# Shaping a helical minibinder against a YCII-related protein

A methionine stands out from a helix of the YCII-related domain-containing protein, with a pair of prolines on one side of it and a loop of accessible backbone on the other. This surface is the site addressed by a minibinder of 64 residues. Every structure and every statement about binding here is a prediction, with no affinity experiment behind it.

Target sequence: MEPSGIIFAALDCDAAVIEDWNRWYDLEHTPPNVMLEGVMLSNRYVATPELHAARQTADGSPFGGGRASFITVYTLTGDPQIAFDDMSTLRERLIDTGRMAFPEDQKAVREGDCFQSVDAFVSSPTKLVPKDVPFVGHTGVVIRHRRGGDEESLARAARLVDLDFVHGVWSLTSRLREGLDMDMVFVEGDAAEAARTMRAVEPADGATEVLVDAPYDRINPMHYPWADSIRNSELPKTVAL

Starting binder: MSPDTRFWRRVQEHQYQYELQKAIQRLRFLERNGPDEDDEREIENLRDSIEYYTIMIEYIKEFR

Computed backbone of the complex, before any changes:
């Protein structure tokens, strides 16, 4: 089985329910999704206040204004659109049978998409091959959404593996939003510093529109030591619009 | 379920069983050896991890 793409979700919950929502996510939401045909694994990520501060977003982005504190990525094999549609159908069935029980007014989906793999790059010390990138151990990720720049944008993404904190880069293109590309940069250590260093050493050119450049820490399921830092910050306290 | 997906689910189950057994062994060690305050926090984290691995194994078995 070879990785073919991802399902990507950007999410928020009310500050008062951070632990409850994350427990629900890890114990009740993710498990049935990862059992679907064509889903290989999942990873969840969090942006603390410090990670939000290191983020760059285009005006009007759903990642702006302190939103999208949480990311879920499902790594896929086969056709990403089939897995995305199957996951949507499963969600409807879980709701209809009362198995999607978290209050809707305390959580929000900021973005949902599926992306097709375009290329992958590994650092030379890992001794991995490009298809191994989605399985590499990491403490964080830098998520980039971009339009334009094509071959030059891929070349810049490829060079990021020369940074000693980068284990691999996975470059993908949206199946739902034509011309939208994504880089997942798998990092070790301080993800905020990783994002700043990446922007300094491989700045986007004038042909590339950068919509999102956002560092995240990987979530260890059931362990939320960052919850108080988010709750006690200037980030939005509710998902209500 | 395709044969490749069935094999992948076996791999996932073995990995979760390994992590579950490690967590149980560490928990039992801490409980037997009179845990301090830092150990009590580790015990709580281990119980949460044990719950997670147990649920994942149950899902894998349900969908096998």

That methionine, target Met35, meets both binder helices. From helix 1, Arg9 lies against it and hydrogen bonds to the target backbone nearby, while Trp8 and Gln12 bond to the backbone of target Met40. From helix 2, Tyr59, Ile60 and Phe63 gather around its side chain. Earlier turns of helix 2 cross target Pro31 and Leu27 and reach the loop from Pro221 to His223.

Each round makes substitutions in the reference, the best design so far, and is compared with it. The starting binder is the first reference.

## Round 1: F63M

F63M is predicted to weaken binding, and the starting design remains the reference. Near the end of helix 2, Phe63 rests against target Met35. Methionine keeps that contact, and binder Tyr59 even gains a hydrogen bond to target Arg99, so the contacts alone do not explain the loss. A flat, rigid ring may simply cover Met35 better than a flexible chain does.

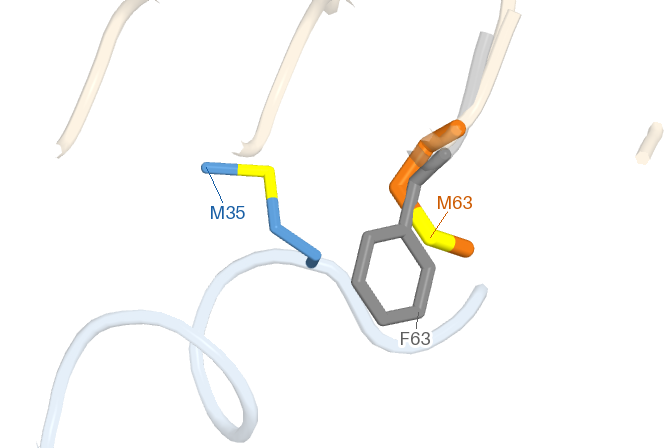
F63M beside target Met35, with the old side chain in gray, the new one in orange and target residues in blue. Dashes in these pictures mark polar contacts in a single prediction; the text follows the consensus of the predictions, so the two can differ.

## Round 2: T5M/D48L

With T5M/D48L, predicted binding is stronger, and both substitutions enter the reference. In helix 1, Thr5 touches target Glu37 and hydrogen bonds to it; Met5 gives up the bond but spans target Met1 and Glu37. In helix 2, Asp48 only grazes target Arg23, Met222 and His223, whereas Leu48 settles against Met222. Binder Arg9 loses its bond to the backbone of target Met35.

Each substitution brings a nonpolar side chain to a target methionine, and the added burial plausibly outweighs the lost hydrogen bonds. Because they arrive together, neither can be credited alone.

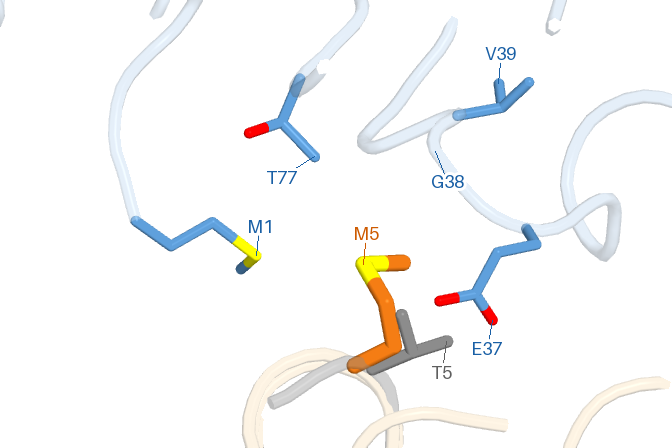
T5M among target Met1, Glu37, Gly38, Val39 and Thr77.

## Round 3: R9P

R9P has a large negative predicted effect and is discarded. Arg9 lies along target Met35 and hydrogen bonds to the backbone of Val34, Leu36 and Val39, whereas proline makes no lasting contact. The binder shifts: its Asp4 and Met5 leave target Met1, and its Val11 meets target Met40 and Phe135. Proline cannot donate hydrogen bonds and tends to distort a helix, so the substitution probably removes an anchor and disturbs helix 1 as well.

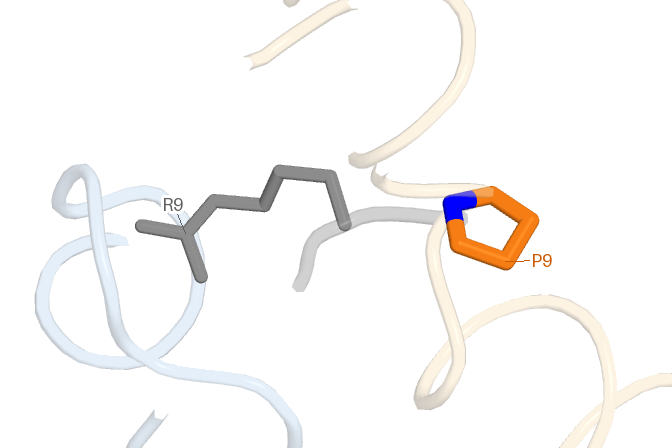
R9P, with the old binder laid onto the new pose and no target residue near enough to draw.

## Round 4: Y59L

Predicted binding is weaker with Y59L, so tyrosine stays. In the reference, Tyr59 of helix 2 covers target Pro31, Pro32 and Met35 and hydrogen bonds to Arg99. Leucine retains Pro31 and Met35 but loses Pro32 and the bond, and binder Glu51 slips off target Leu27. Proline rings offer good nonpolar faces for an aromatic side chain, and leucine seems to cover this patch less completely.

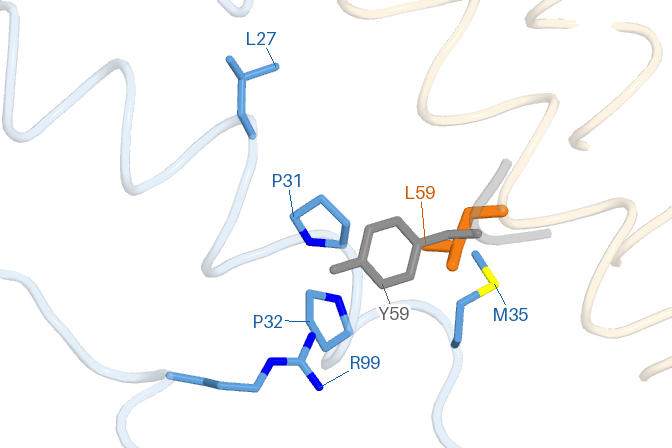
Y59L with target Leu27, Pro31, Pro32, Met35 and Arg99.

## Round 5: Y59D

Y59D is predicted to weaken binding greatly and is not kept. Of the tyrosine's target partners, aspartate holds only Pro31, and it forms no salt bridge with Arg99 despite their opposite charges. The likely cost is twofold: Pro32 and Met35 lose cover, and a carboxylate that favors water sits against a nonpolar surface.

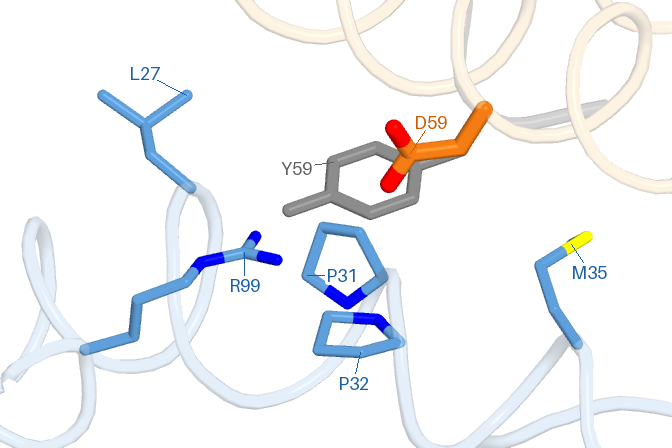
Y59D with target Leu27, Pro31, Pro32, Met35 and Arg99.

## Round 6: I60W

The predicted effect of I60W is negative, leaving the reference unchanged. Either side chain reaches target Met35 from helix 2, and the differences appear elsewhere. Binder Ser2 loses a hydrogen bond to target Glu37, and Gln12 loses its bond to the target Met40 backbone. In exchange, binder Met1 meets Glu37 and Arg9 regains the Met35 backbone. The bulky indole may be nudging helix 1 into a less favorable seat.

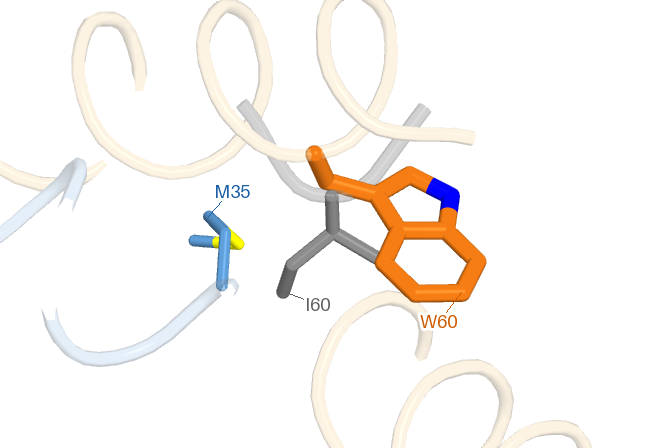
I60W next to target Met35.

## Round 7: I55W

I55W makes predicted binding much weaker and is set aside. Ile55, in helix 2, leans on target Leu27; tryptophan lies against Pro31 instead. Contacts fail along the same helix, as binder Leu48 leaves target Met222, Glu51 leaves Leu27 and Tyr59 leaves Pro32. Binder Met5 gains a contact with target Gly38, but the overall pattern suggests that the large ring props helix 2 away from the surface.

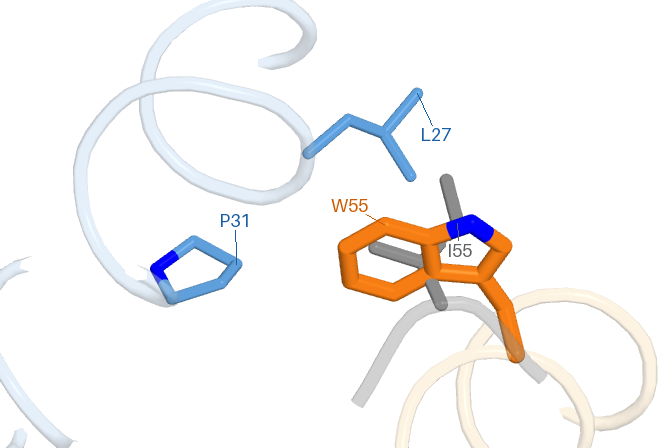
I55W beside target Leu27 and Pro31.

## Round 8: M5N/Q12M

For M5N/Q12M, the predicted effect is strongly negative, and neither substitution is retained. Asn5 still touches target Glu37 but no longer reaches target Met1. Further along helix 1, Met12 trades the glutamine's hydrogen bond to the target Met40 backbone for contact with Val34. One change thus removes a nonpolar contact and the other a polar one, and either or both could account for the loss.

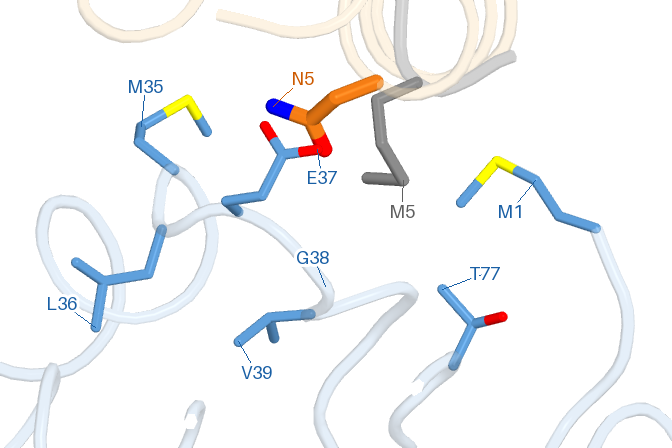
M5N among target Met1, Met35, Leu36, Glu37, Gly38, Val39 and Thr77.

## Round 9: E51I

E51I leaves predicted binding about the same, and the reference keeps glutamate. Glu51, in helix 2, forms a salt bridge with target Arg23 and touches Leu27; isoleucine preserves only the Leu27 contact. The bridge may be worth little, as is common where water competes for the charges, or better nonpolar contact may offset its loss.

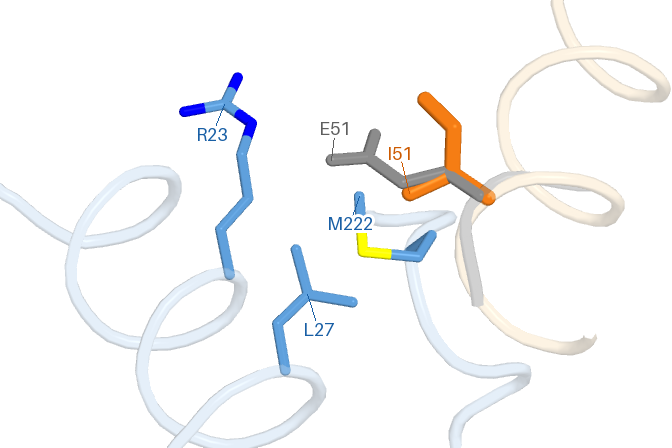
E51I with target Arg23, Leu27 and Met222.

## Round 10: I55V

I55V is predicted to strengthen binding and joins T5M/D48L in the reference. Where isoleucine contacts target Leu27, the smaller valine contacts both Leu27 and Pro31. Removing a methylene group may let helix 2 sit closer to the target helix. That reading also fits the tryptophan of round 7: space here appears tight, and a compact side chain suits it.

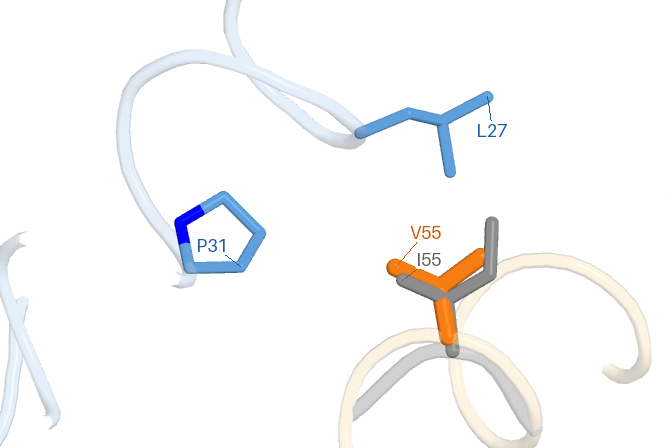
I55V beside target Leu27 and Pro31.

## Round 11: R10K/L48G

Predicted binding is essentially unchanged by R10K/L48G, which is not carried forward. Neither arginine nor lysine at position 10 of helix 1 holds a target contact. Gly48 only brushes target Met222, against which leucine rests. Unless the substitutions offset each other, the leucine contact seems dispensable. The gain in round 2 may then owe more to Met5 or to the removal of Asp48, though no variant separates these.

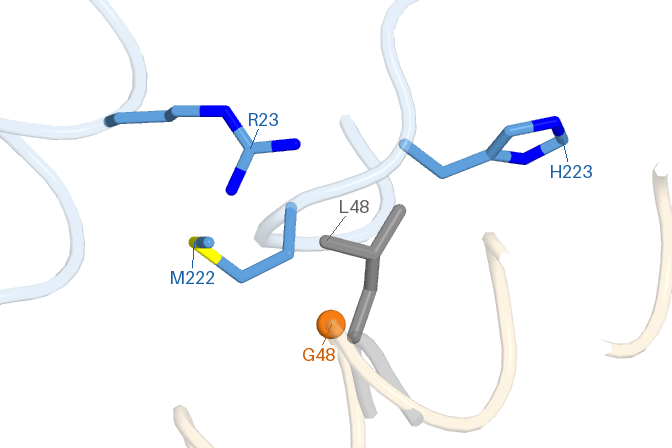
L48G with target Arg23, Met222 and His223.

## Round 12: M1K

M1K has a neutral predicted effect, and the reference stands. The binder's first residue lies in a loop and only skims target Glu37, whether as methionine or lysine, so the added charge finds no firm partner. A distant salt bridge present in the reference, between binder Glu62 and target Arg99, disappears without evident cost.

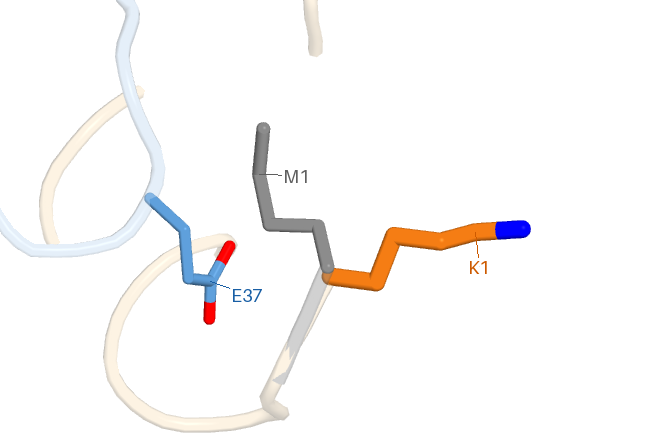
M1K of the binder near target Glu37.

## Round 13: M5R

With M5R, predicted binding is weaker, so Met5 remains. Arginine keeps the contacts with target Met1 and Glu37 and adds hydrogen bonds to the backbone of Val34, Met35, Leu36 and Val39. Binder Arg9, however, loses its own bonds to Leu36 and Val39. The arginines, a helical turn apart, appear to compete for the same carbonyl oxygens, so the new bonds partly displace existing ones while crowding like charges together.

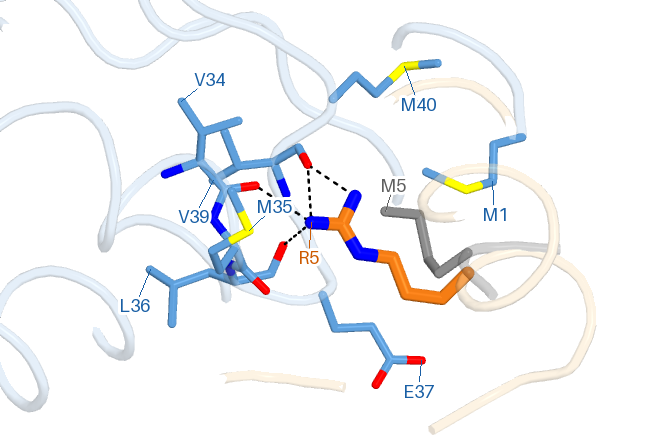
M5R among target Met1, Val34, Met35, Leu36, Glu37, Val39 and Met40.

## Round 14: D4Y

D4Y is predicted to weaken binding sharply and is dropped. Asp4, early in helix 1, touches target Met1. Tyrosine instead meets target Glu2, Pro3, Met40, Lys131 and Phe135, with hydrogen bonds to Asp132 and the Lys131 backbone. The pose shifts, taking binder Met5 from target Met1 and Glu37 to Met40 and breaking a bond from binder Ser2 to Glu37. The tyrosine's new contacts seem to come at the expense of its neighbors' fit.

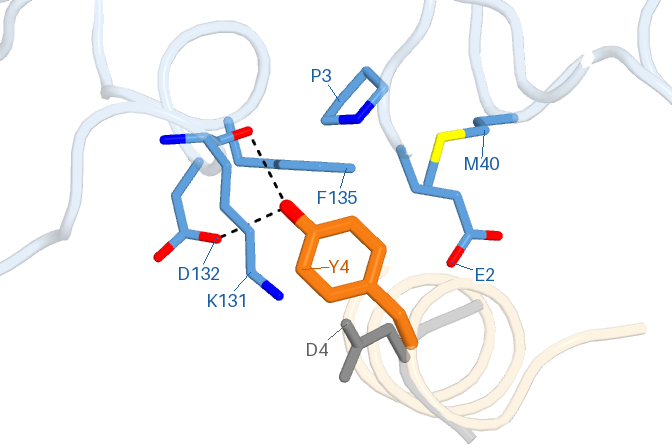
D4Y, with the old binder laid onto the new pose, among target Glu2, Pro3, Met40, Lys131, Asp132 and Phe135.

## Round 15: Y59I

Y59I produces no clear change in predicted binding, and tyrosine is retained. In the present reference, Tyr59 covers target Pro31, Pro32 and Met35 without bonding to Arg99. Isoleucine reaches the same residues, although binder Glu62 loses its bridge to Arg99. Leucine and aspartate, tried in an earlier reference, both lose Pro32, which suggests that covering the whole patch matters more than having an aromatic ring.

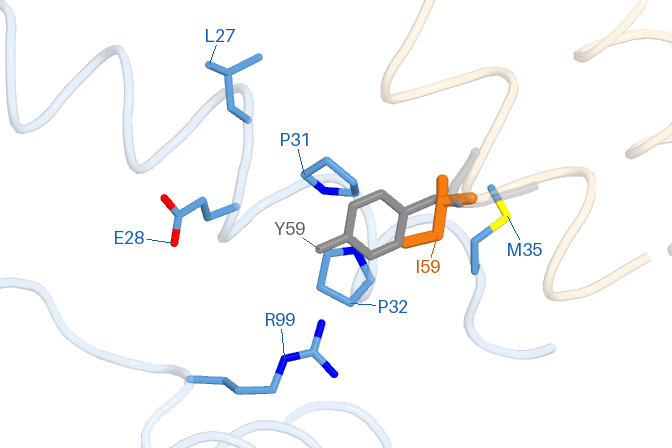
Y59I with target Leu27, Glu28, Pro31, Pro32, Met35 and Arg99.

## Round 16: R9M/F63L

Predicted binding is far weaker with R9M/F63L, and the pair is rejected. Both new side chains still touch target Met35, but Met9 cannot reproduce the arginine's bonds to the backbone of Val34, Leu36 and Val39. Binder Gln12 also loses its bond to target Met40, Glu51 its contact with Leu27, and Glu62 its bridge to Arg99. Round 3 points toward the missing arginine and round 1 toward the missing ring, so both may contribute.

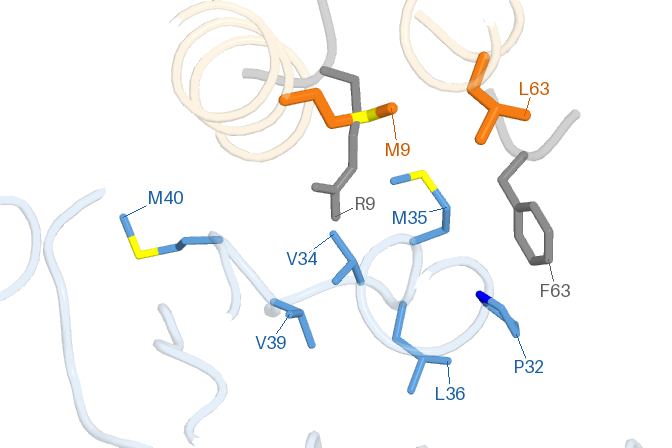
R9M/F63L with target Pro32, Val34, Met35, Leu36, Val39 and Met40.

## Round 17: Q25R/F29Y

The predicted effect of Q25R/F29Y is neutral, and neither substitution is adopted. These helix 1 positions make no persistent contact with the target before or after, which probably explains why an added charge and hydroxyl group matter so little.

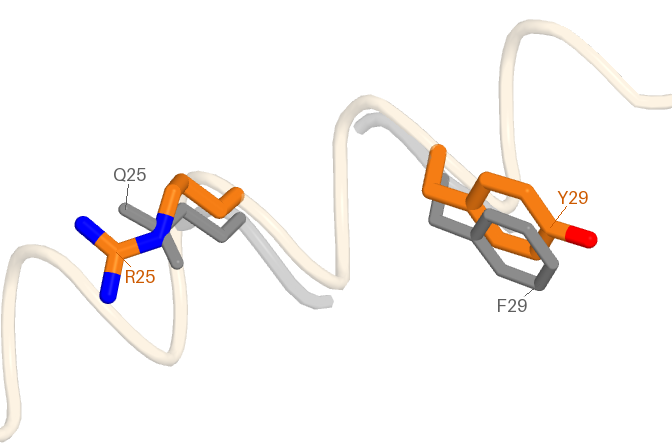
Q25R/F29Y, with no target residue near enough to draw.

## Round 18: D4E

D4E leaves predicted binding much as it is, so aspartate stays. Asp4 rests against target Met1, while the longer glutamate makes only glancing contact. That contact therefore seems minor, supporting the view that the tyrosine of round 14 does its harm by moving the binder.

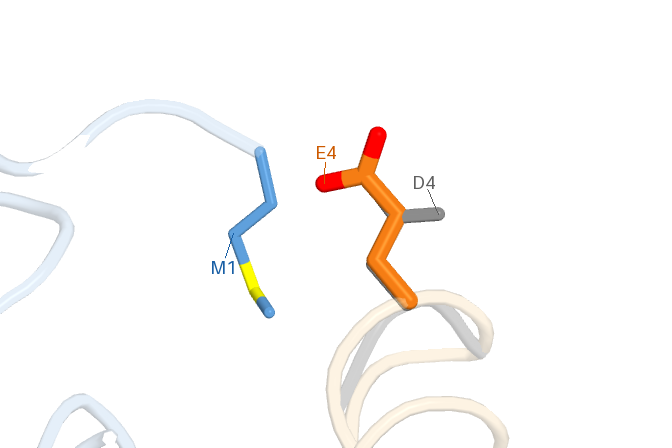
D4E beside target Met1.

## The resulting design

The best design is the reference established in round 10, carrying T5M/D48L/I55V. Its predicted binding is far stronger than that of the starting binder, and its interface is modelled with confidence.

Final binder: MSPDMRFWRRVQEHQYQYELQKAIQRLRFLERNGPDEDDEREIENLRLSIEYYTVMIEYIKEFR

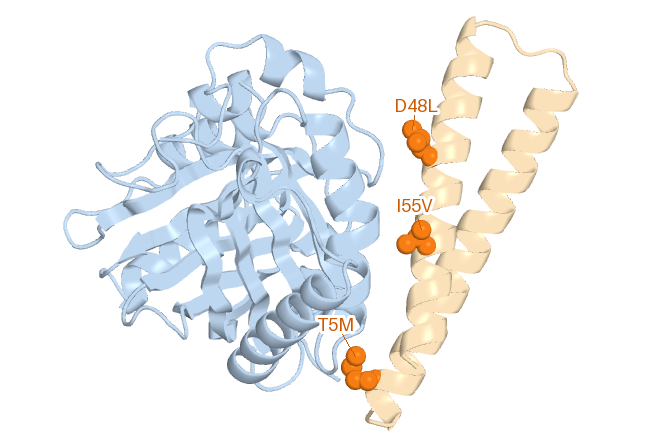
The final complex, with the target in pale blue, the binder in pale orange and the side chains that differ from the start as orange spheres.

## What this target wants from a binder

On helix 1, the predictions favor hydrogen bonds to the target backbone from Val34 to Met40. Arg9 appears central, supported by Gln12 and by Trp8, which is never varied and also contacts target Met1, Met40 and Phe135. Methionine is the preferred residue among those tried at position 5, and either acidic side chain serves at position 4.

On helix 2, they favor nonpolar side chains of fitting size: a compact valine at 55 against target Leu27 and Pro31, tyrosine or isoleucine at 59 across Pro31, Pro32 and Met35, and Ile60 and Phe63 around Met35. Binder Asn45, Ser49 and Tyr52 meet the target loop from Pro221 to His223, but their importance is untested. Binder positions 1, 10, 25, 29, 48 and 51 tolerate the neutral substitutions seen here.

The predictions disfavor replacing Arg9 or giving it a rival arginine at 5, aspartate or leucine at 59, methionine at 63, and large aromatic rings at 4, 55 or 60. On this surface, a new contact is expected to help only if the binder's main contacts stay in place.